# Substitutions in a minibinder against a DUF7675 domain-containing protein

The target was a bacterial DUF7675 domain-containing protein.

Target sequence: MSDEYEEGINEYKNGHDFYKNSKDEKIWKVENPGQEGPYLFSFDQETIFNFWTDYPDKLTPEQIEIFKKENPTMAALK

Starting minibinder sequence: SRERRERIAREIRLVMEKIRDSADKIREMLRKGEAPSLDEVEKVLSNGRGEAERARRLAERLGLKEELARVDRVLARVEEVLEEVRRAKQ

Folding the sequences together gives this model.
């Protein structure tokens, strides 16, 4: 459920809770990105990537472009 | 099995290298005045610390002493850079 100040979207699919901050975002975060632990994300709620092990080598060029746009700080580290 | 344990050890070493390299890059960016959002950088380091802590528990469980020592060194490096980030935010 979204809270009163944000247009956050939660969806449950395939045993995971997916979250994004607004409808404009294309990347779903898994397990709230503000928590310690692996940074897990998905483009389609089917394939889940771990930033530390999978970015950028396991992403398509289109997915990398989207990741750079929505996560420029993390993308700059690779 | 011995083969499975060795595969896990190798994976731990590779992930720790990636986390350490990211921490070092953040430190370099801070010192050059080229760091992006400090709040986002702090979150990335915190996420990396969590990944390392999870690897630490696995290394302990499997008796991987060399990998455990490596994880502890990476955790120390991440904490050093986190402190530098926090100072930069002041």
């Amino acid at each position: 459920m979204s809270d009163e100040y944000e247009e956050g979207i939660n969806e449950y699919k395939n045993g995971h809770d997916f979250y994004k901050n607004s409808k404009d975002e294309k990347i779903w975060k898994v397990e709230n990105p503000g928590q310690e632990g692996p940074y897990l994300f998905s483009f389609d709620q089917e394939t889940i990537f771990n930033f530390w092990t999978d970015y950028p080598d396991k992403l398509t060029p289109e997915q990398i472009e989207i990741f750079k746009k929505e996560n420029p700080t993390m993308a700059a580290l690779k | 099995s011995r083969e499975r344990r060795e595969r896990i050890a190798r994976e731990i070493r590779l992930v720790m290298e990636k986390i350490r390299d990211s921490a070092d890059k953040i430190r370099e960016m801070l010192r050059k005045g080229e760091a992006p959002s400090l709040d986002e950088v702090e979150k990335v380091l915190s996420n990396g610390r969590g990944e390392a802590e999870r690897a630490r528990r696995l290394a302990e469980r499997l008796g991987l002493k060399e990998e455990l020592a490596r994880v502890d060194r990476v955790l120390a490096r991440v904490e050093e850079v986190l402190e530098e980030v926090r100072r930069a935010k002041q």

All structures and binding effects described here were computed predictions, and experiments might show otherwise.

## Trial 1: Gly50Ala

Gly50, in binder helix 2, grazed target Glu36 and was replaced by alanine. On introducing Gly50Ala, we saw predicted binding hold steady. The alanine made no stable target contact, and binder Arg54 lost its packing against target Pro38. A methyl group here appeared tolerable but unproductive, and the starting design remained the running best.

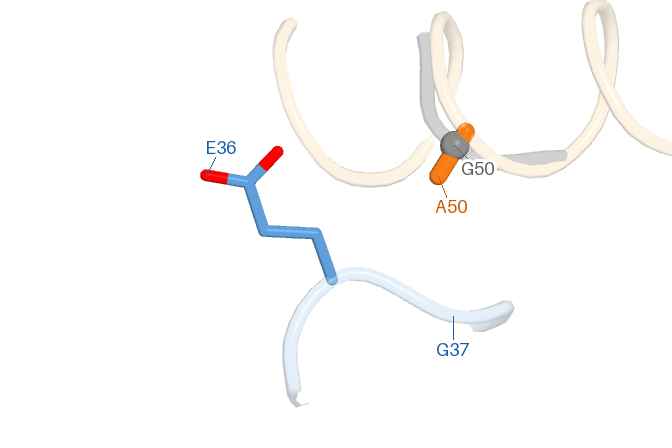
Gly50Ala, with the old side chain in gray, the new one in orange, and target Glu36 and Gly37 in blue. Throughout, dashed lines are the polar contacts of just the one model drawn; the text goes by what most predictions agree on, which may be fewer bonds.

## Trial 2: Lys25Phe

Lys25, in binder helix 1, hydrogen-bonded to the backbone of target Ala76 and rested against target Leu77. When Lys25Phe was introduced, the predicted complex was about as tight as before. Phenylalanine kept the Leu77 contact without the hydrogen bond, while binder Lys18 gained contact with target Trp52. These changes may have offset each other, and the substitution was not kept.

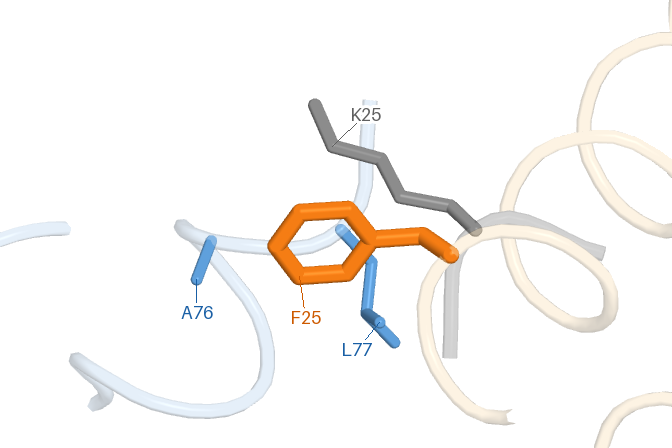
Lys25Phe with target Ala76 and Leu77.

## Trial 3: Ser22Glu

Ser22, in binder helix 1, lay against target Trp52 and Leu77. Compared with the running best, Ser22Glu was predicted to bind more weakly. The variant could not be placed reliably on the target and was dropped. A plausible cause was the cost of stripping water from a carboxylate between hydrophobic side chains.

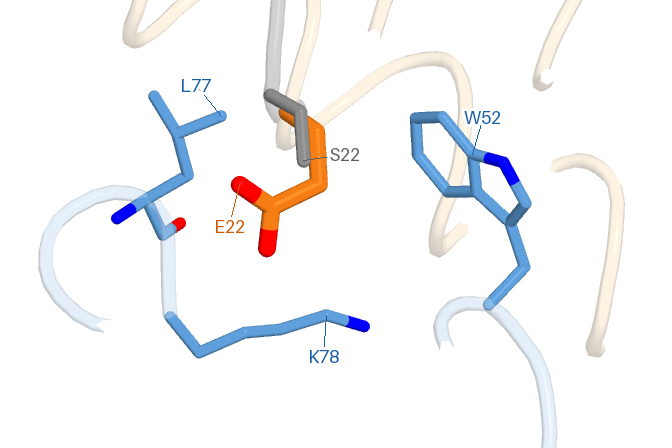
Ser22Glu with target Trp52, Leu77 and Lys78.

## Trial 4: Ile19Leu and Glu51Ile

Binder Ile19 (helix 1) and Glu51 (helix 2) both touched target Trp52. On introducing Ile19Leu and Glu51Ile, we saw looser predicted binding. No dependable binding geometry emerged, and neither substitution was kept. Reshaping the surface around the tryptophan may have spoiled the fit, but the individual effects could not be separated.

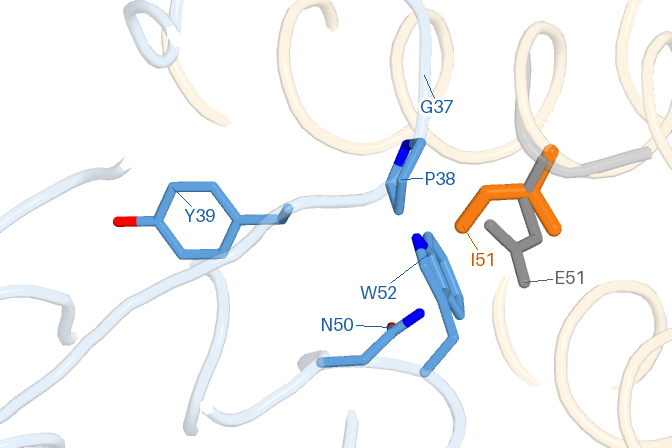
Glu51Ile, overlaid on the earlier design's pose, with target Pro38, Tyr39, Asn50 and Trp52.

## Trial 5: Ser22Val

Binder Ser22, the small polar residue beside target Trp52 and Leu77, was replaced by valine. When Ser22Val was introduced, the predicted complex was tighter. Valine touched the same target residues, so the gain probably came from a better chemical match: a compact nonpolar group would suit these neighbors more than a hydroxyl or the charge of glutamate. This variant became the running best.

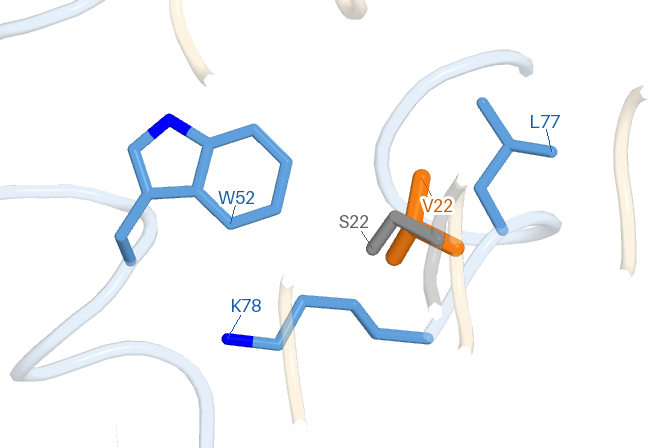
Ser22Val with target Trp52, Leu77 and Lys78.

## Trial 6: Ser46Ile and Glu53Arg

In binder helix 2, Ser46 only brushed target Glu36. Binder Glu53 had no stable target contact in the running best, although it had lain near the like-charged Glu36 in the starting design. On introducing Ser46Ile and Glu53Arg, we saw tighter predicted binding, and both were carried forward.

Ile46 settled against target Gln35 and Glu36, and Arg53 formed a salt bridge with Glu36. Binder Arg54 gained a hydrogen bond to that glutamate's backbone, and binder Val15 regained contact with target Thr53. Added packing and complementary charge along this target loop could each have helped, but neither substitution was tested alone.

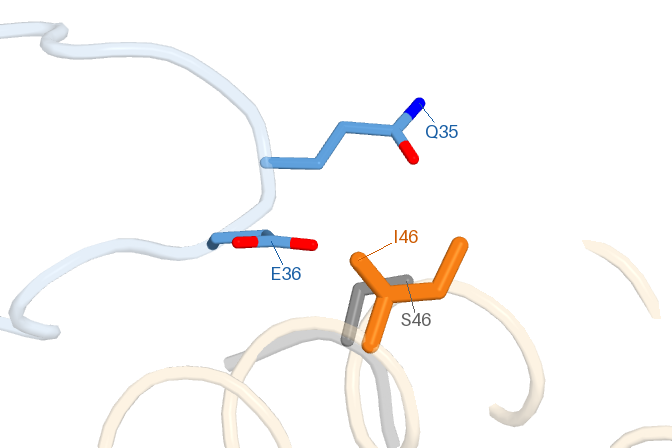
Ser46Ile with target Gln35 and Glu36.

## Trial 7: Ile26Leu and Gly48Arg

Binder Ile26 (helix 1) leaned on target Leu77, and binder Gly48 (helix 2) just reached target Trp52. When Ile26Leu and Gly48Arg were introduced, the predicted complex was far weaker. Its geometry was uncertain, and the pair was discarded. A long, charged arginine may not have fitted beside the tryptophan, although altered packing at position 26 could also have contributed.

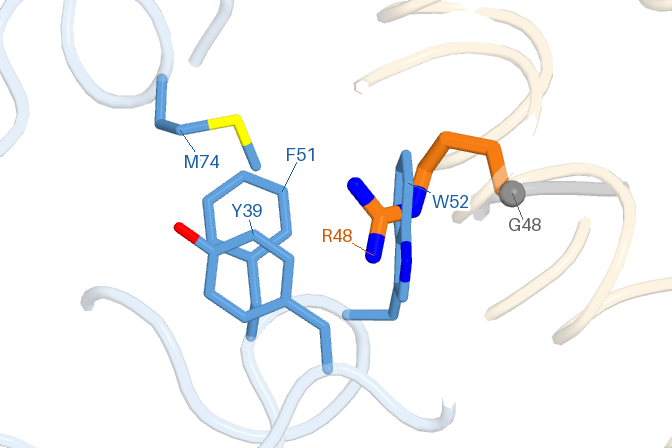
Gly48Arg, overlaid on the earlier design's pose, with target Tyr39, Phe51, Trp52 and Met74.

## Trial 8: Gly50Lys

Binder Gly50 made only glancing contact with target Glu36. Against the running best, Gly50Lys was weaker in predicted binding and was not kept. The lysine hydrogen-bonded to the backbone of target Gly34 and touched target Gln35. However, binder Ile46 lost its Gln35 contact, and binder Arg49 and Arg53 lost their salt bridges to Glu36. Unlike the small alanine, lysine seemed to displace interactions worth more than those it added.

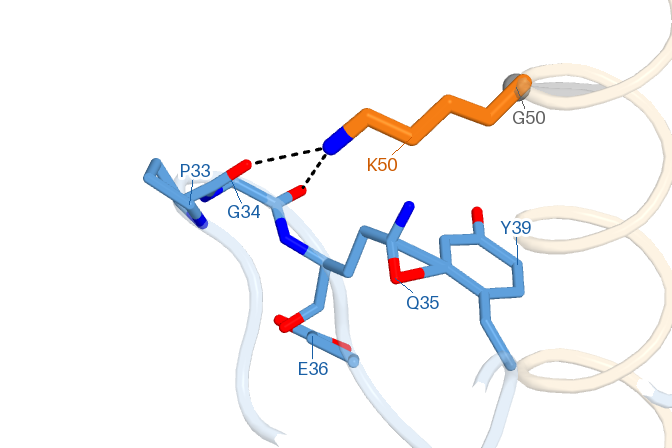
Gly50Lys with target Pro33, Gly34, Gln35, Glu36 and Tyr39.

## Trial 9: Lys25Tyr

In the running best, binder Lys25 lay along target Leu77. On introducing Lys25Tyr, we saw looser predicted binding, so lysine was retained. Tyrosine preserved the Leu77 contact, but binder Lys18 exchanged its salt bridge with target Asp57 for packing against target Phe51 and Trp52 and a hydrogen bond to the Phe51 backbone. Binder Arg54 also lost its hydrogen bond to target Glu36. These indirect changes may explain the decline, as the ring itself, like phenylalanine earlier, found no new partner.

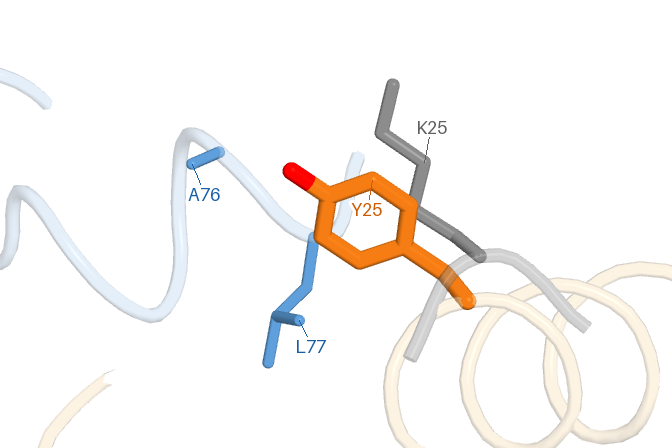
Lys25Tyr with target Ala76 and Leu77.

## Trial 10: Val44Leu

Val44, in binder helix 2, contacted target Trp52, Met74 and Leu77. When Val44Leu was introduced, the modelled complex was tighter. Leucine kept those partners and also reached target Tyr39 and Phe51. The longer side chain probably filled this hydrophobic pocket more completely, and leucine's greater preference for helices may have helped. The variant became the running best.

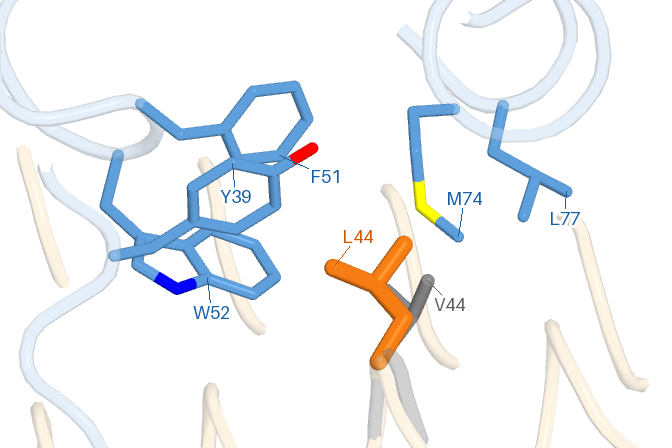
Val44Leu, with the old binder overlaid on the new pose, beside target Tyr39, Phe51, Trp52, Met74 and Leu77.

## Trial 11: Ala55Ser

Ala55, in binder helix 2, had no persistent contact with the target. Relative to the running best, Ala55Ser was predicted to bind more weakly and was dropped. Serine had no such contact either, so the interface contacts did not explain the result. Its lower helix propensity was one possible cause.

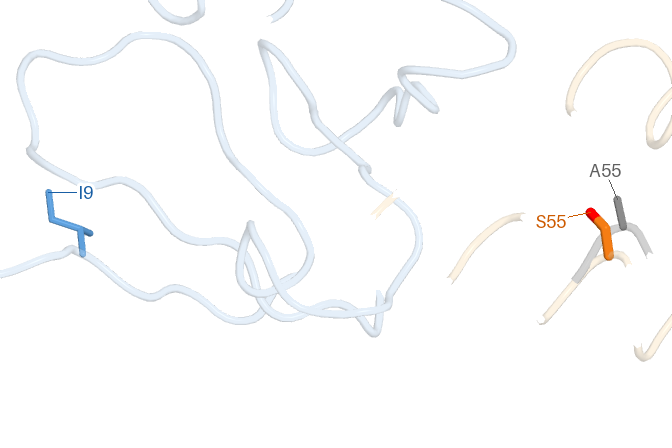
Ala55Ser with target Ile9.

## Trial 12: Arg4Asn and Asn47Ser

Binder Arg4 (helix 1) touched target Glu4, while binder Asn47 (helix 2) rested on target Tyr39 and hydrogen-bonded to target Trp52. On introducing Arg4Asn and Asn47Ser, we saw looser predicted binding, and neither was kept.

Asn4 made no lasting target contact. Ser47 retained the Trp52 bond and hydrogen-bonded to the backbone of target Gly37 and Tyr39, but no longer packed against the tyrosine. Binder Leu44 and Ile46 lost contact with target Leu77 and Gln35, respectively. Lost packing may have outweighed the added hydrogen bonds, though either substitution could have been responsible.

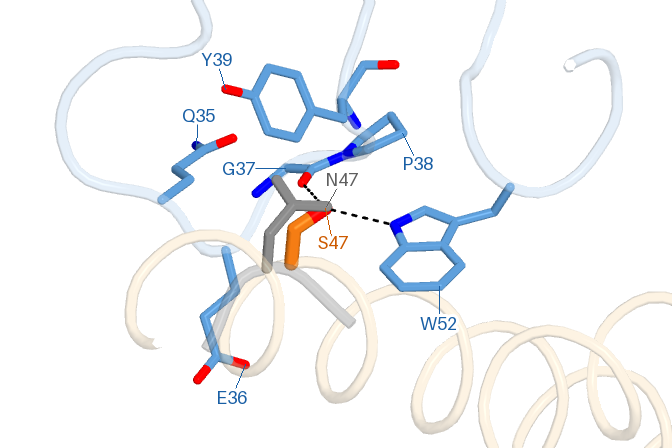
Asn47Ser with target Gly37, Pro38, Tyr39 and Trp52.

## Trial 13: Gly48Val

Binder Gly48, which skimmed target Trp52, was replaced by valine. When Gly48Val was introduced, the predicted complex was far weaker. No reliable bound arrangement was found, and glycine was retained. This single substitution suggested that position 48 left little room for a bulky side chain, even a hydrophobic one, consistent with the earlier variant containing Gly48Arg.

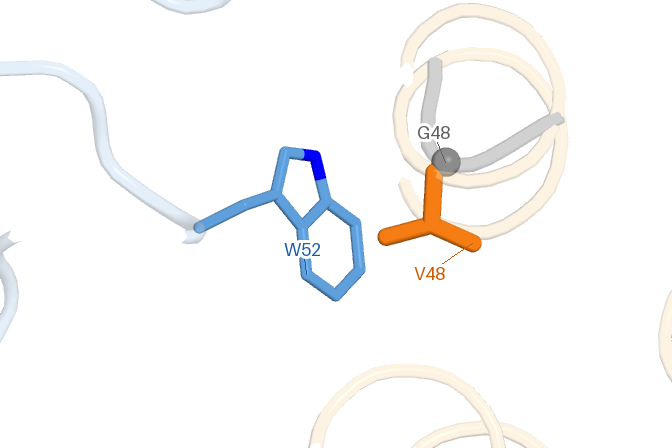
Gly48Val, overlaid on the earlier design's pose, with target Trp52.

## Trial 14: Val22Ala

Binder Val22 now contacted target Trp52, Leu77 and Lys78. Compared with the running best, Val22Ala was much weaker in predicted binding and was discarded. Alanine reached only Trp52, and binder Leu44 lost target Tyr39, although binder Lys18 gained contact with Trp52. Nonpolar character alone was apparently insufficient, and valine's bulk seemed necessary to span the site.

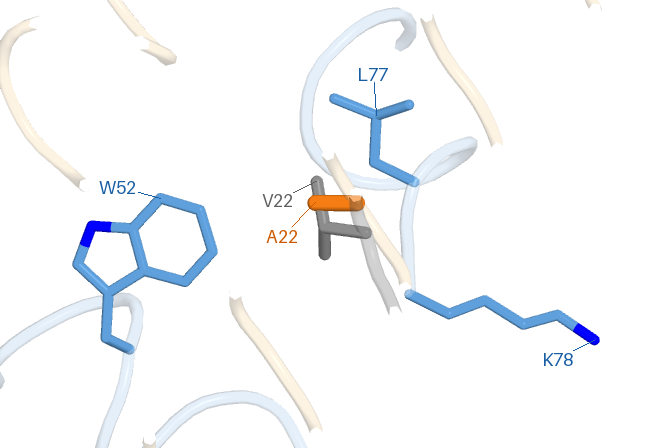
Val22Ala with target Trp52, Leu77 and Lys78.

## Trial 15: Arg49Met

Arg49, in binder helix 2, formed a salt bridge with target Glu36. On introducing Arg49Met, we saw far looser predicted binding, so arginine stayed. Methionine scarcely reached Glu36. Binder Leu44 lost target Tyr39 and Leu77, and binder Ile46 lost target Gln35, while binder Asn47 gained contact with target Pro38 and a hydrogen bond to the Tyr39 backbone. The salt bridge probably both attracted the loop and helped to seat helix 2.

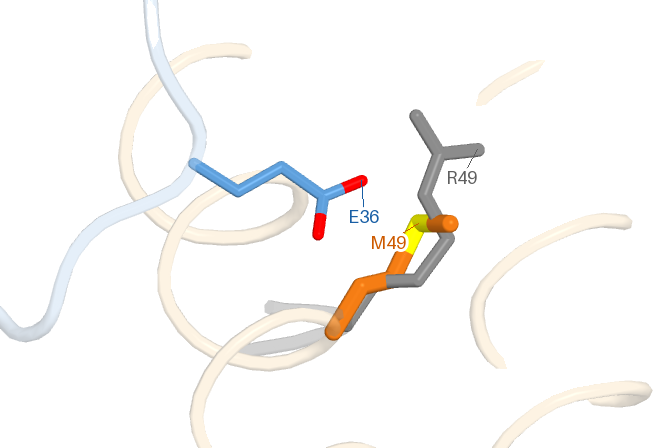
Arg49Met with target Glu36.

## Trial 16: Lys18Leu and Glu40Met

Binder Lys18 (helix 1) formed a salt bridge with target Asp57 and lay near the like-charged target Lys78. Binder Glu40 (helix 2) touched and hydrogen-bonded to target Thr73. When Lys18Leu and Glu40Met were introduced, the predicted complex was much weaker. The variant had no well-defined position on the target and was dropped. Neither nonpolar side chain could supply the original polar interaction, which may have outweighed any relief of repulsion, but their separate effects were unknown.

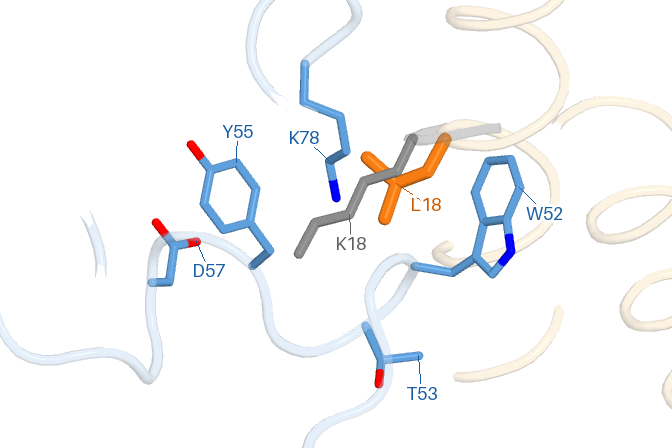
Lys18Leu with target Trp52, Thr53, Tyr55, Asp57 and Lys78.

## Trial 17: Glu11Lys and Glu51Ile

Binder Glu11 (helix 1) lay against target Ser2 and hydrogen-bonded to its backbone. Binder Glu51 hydrogen-bonded to target Asn50 and touched target Trp52. Against the running best, Glu11Lys with Glu51Ile was predicted to bind more weakly, and the pair was not kept.

Lys11 found no stable partner, while Ile51 contacted target Pro38 and Trp52 without the Asn50 bond. Binder Leu44 lost target Tyr39 and Leu77, and binder Ile46 lost target Gln35. The missing hydrogen bonds may have helped to align the helices. Both variants containing Glu51Ile fared worse, but neither isolated it.

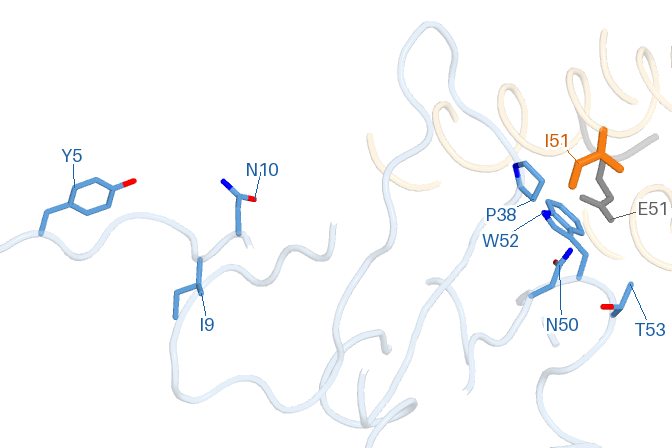
Glu51Ile with target Pro38, Asn50, Trp52 and Thr53.

## Trial 18: Met29Ile

Met29, in binder helix 1, made marginal contact with target Leu77. On introducing Met29Ile, we saw far looser predicted binding, and methionine was retained. Isoleucine touched Leu77 just as lightly, so the contacts offered no explanation. Its branching near the backbone might have disturbed the binder's own packing.

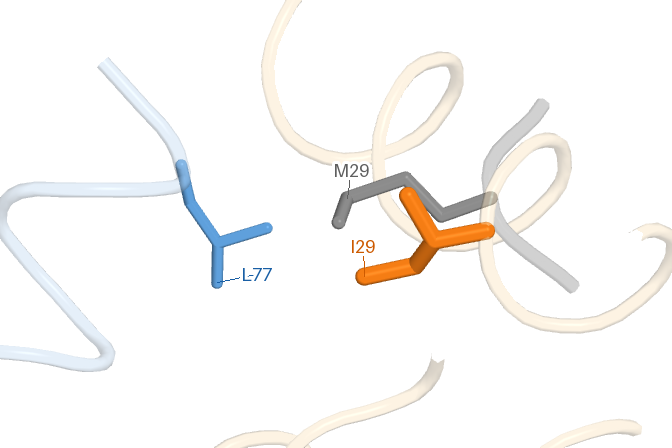
Met29Ile with target Leu77.

## Final design: Ser22Val, Val44Leu, Ser46Ile and Glu53Arg

The overall best was the variant from trial 10. It was predicted to bind far better than the starting design, and its interface was modelled with confidence.

Final sequence: SRERRERIAREIRLVMEKIRDVADKIREMLRKGEAPSLDEVEKLLINGRGEARRARRLAERLGLKEELARVDRVLARVEEVLEEVRRAKQ

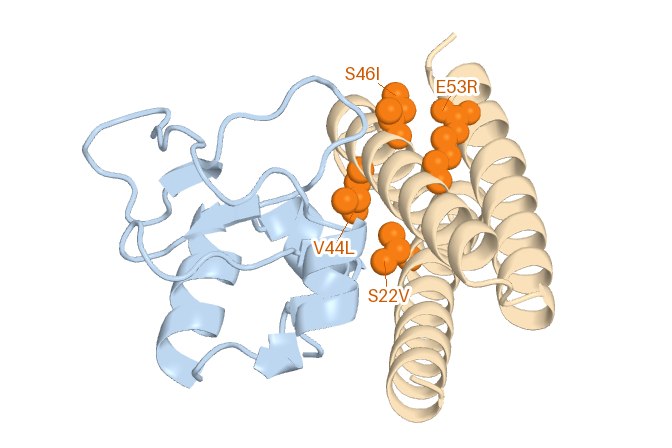
The final complex, with the target in pale blue, the binder in pale orange, and side chains that differ from the start as orange spheres.

The predictions favored closely fitted nonpolar side chains against the target patch around Trp52 and Leu77. Binder position 22 did best with valine and position 44 with leucine, supported by Ile19 and Ile26, while glycine at position 48 appeared to leave room for the tryptophan. At the target loop bearing Gln35 and Glu36, they favored positive charge with adjacent packing, supplied by binder Arg49 and the jointly introduced Ile46 and Arg53. They also favored keeping the polar interactions of binder Glu11, Lys18, Glu40, Asn47 and Glu51, although that evidence came only from paired substitutions.

The binder changes to avoid, according to the predictions, were glutamate or alanine at position 22, bulk at 48, loss of charge at 49 and lysine at 50. Aromatic rings at 25 offered no advantage, and Met29 and Ala55 were better left in place despite having little or no contact with the target.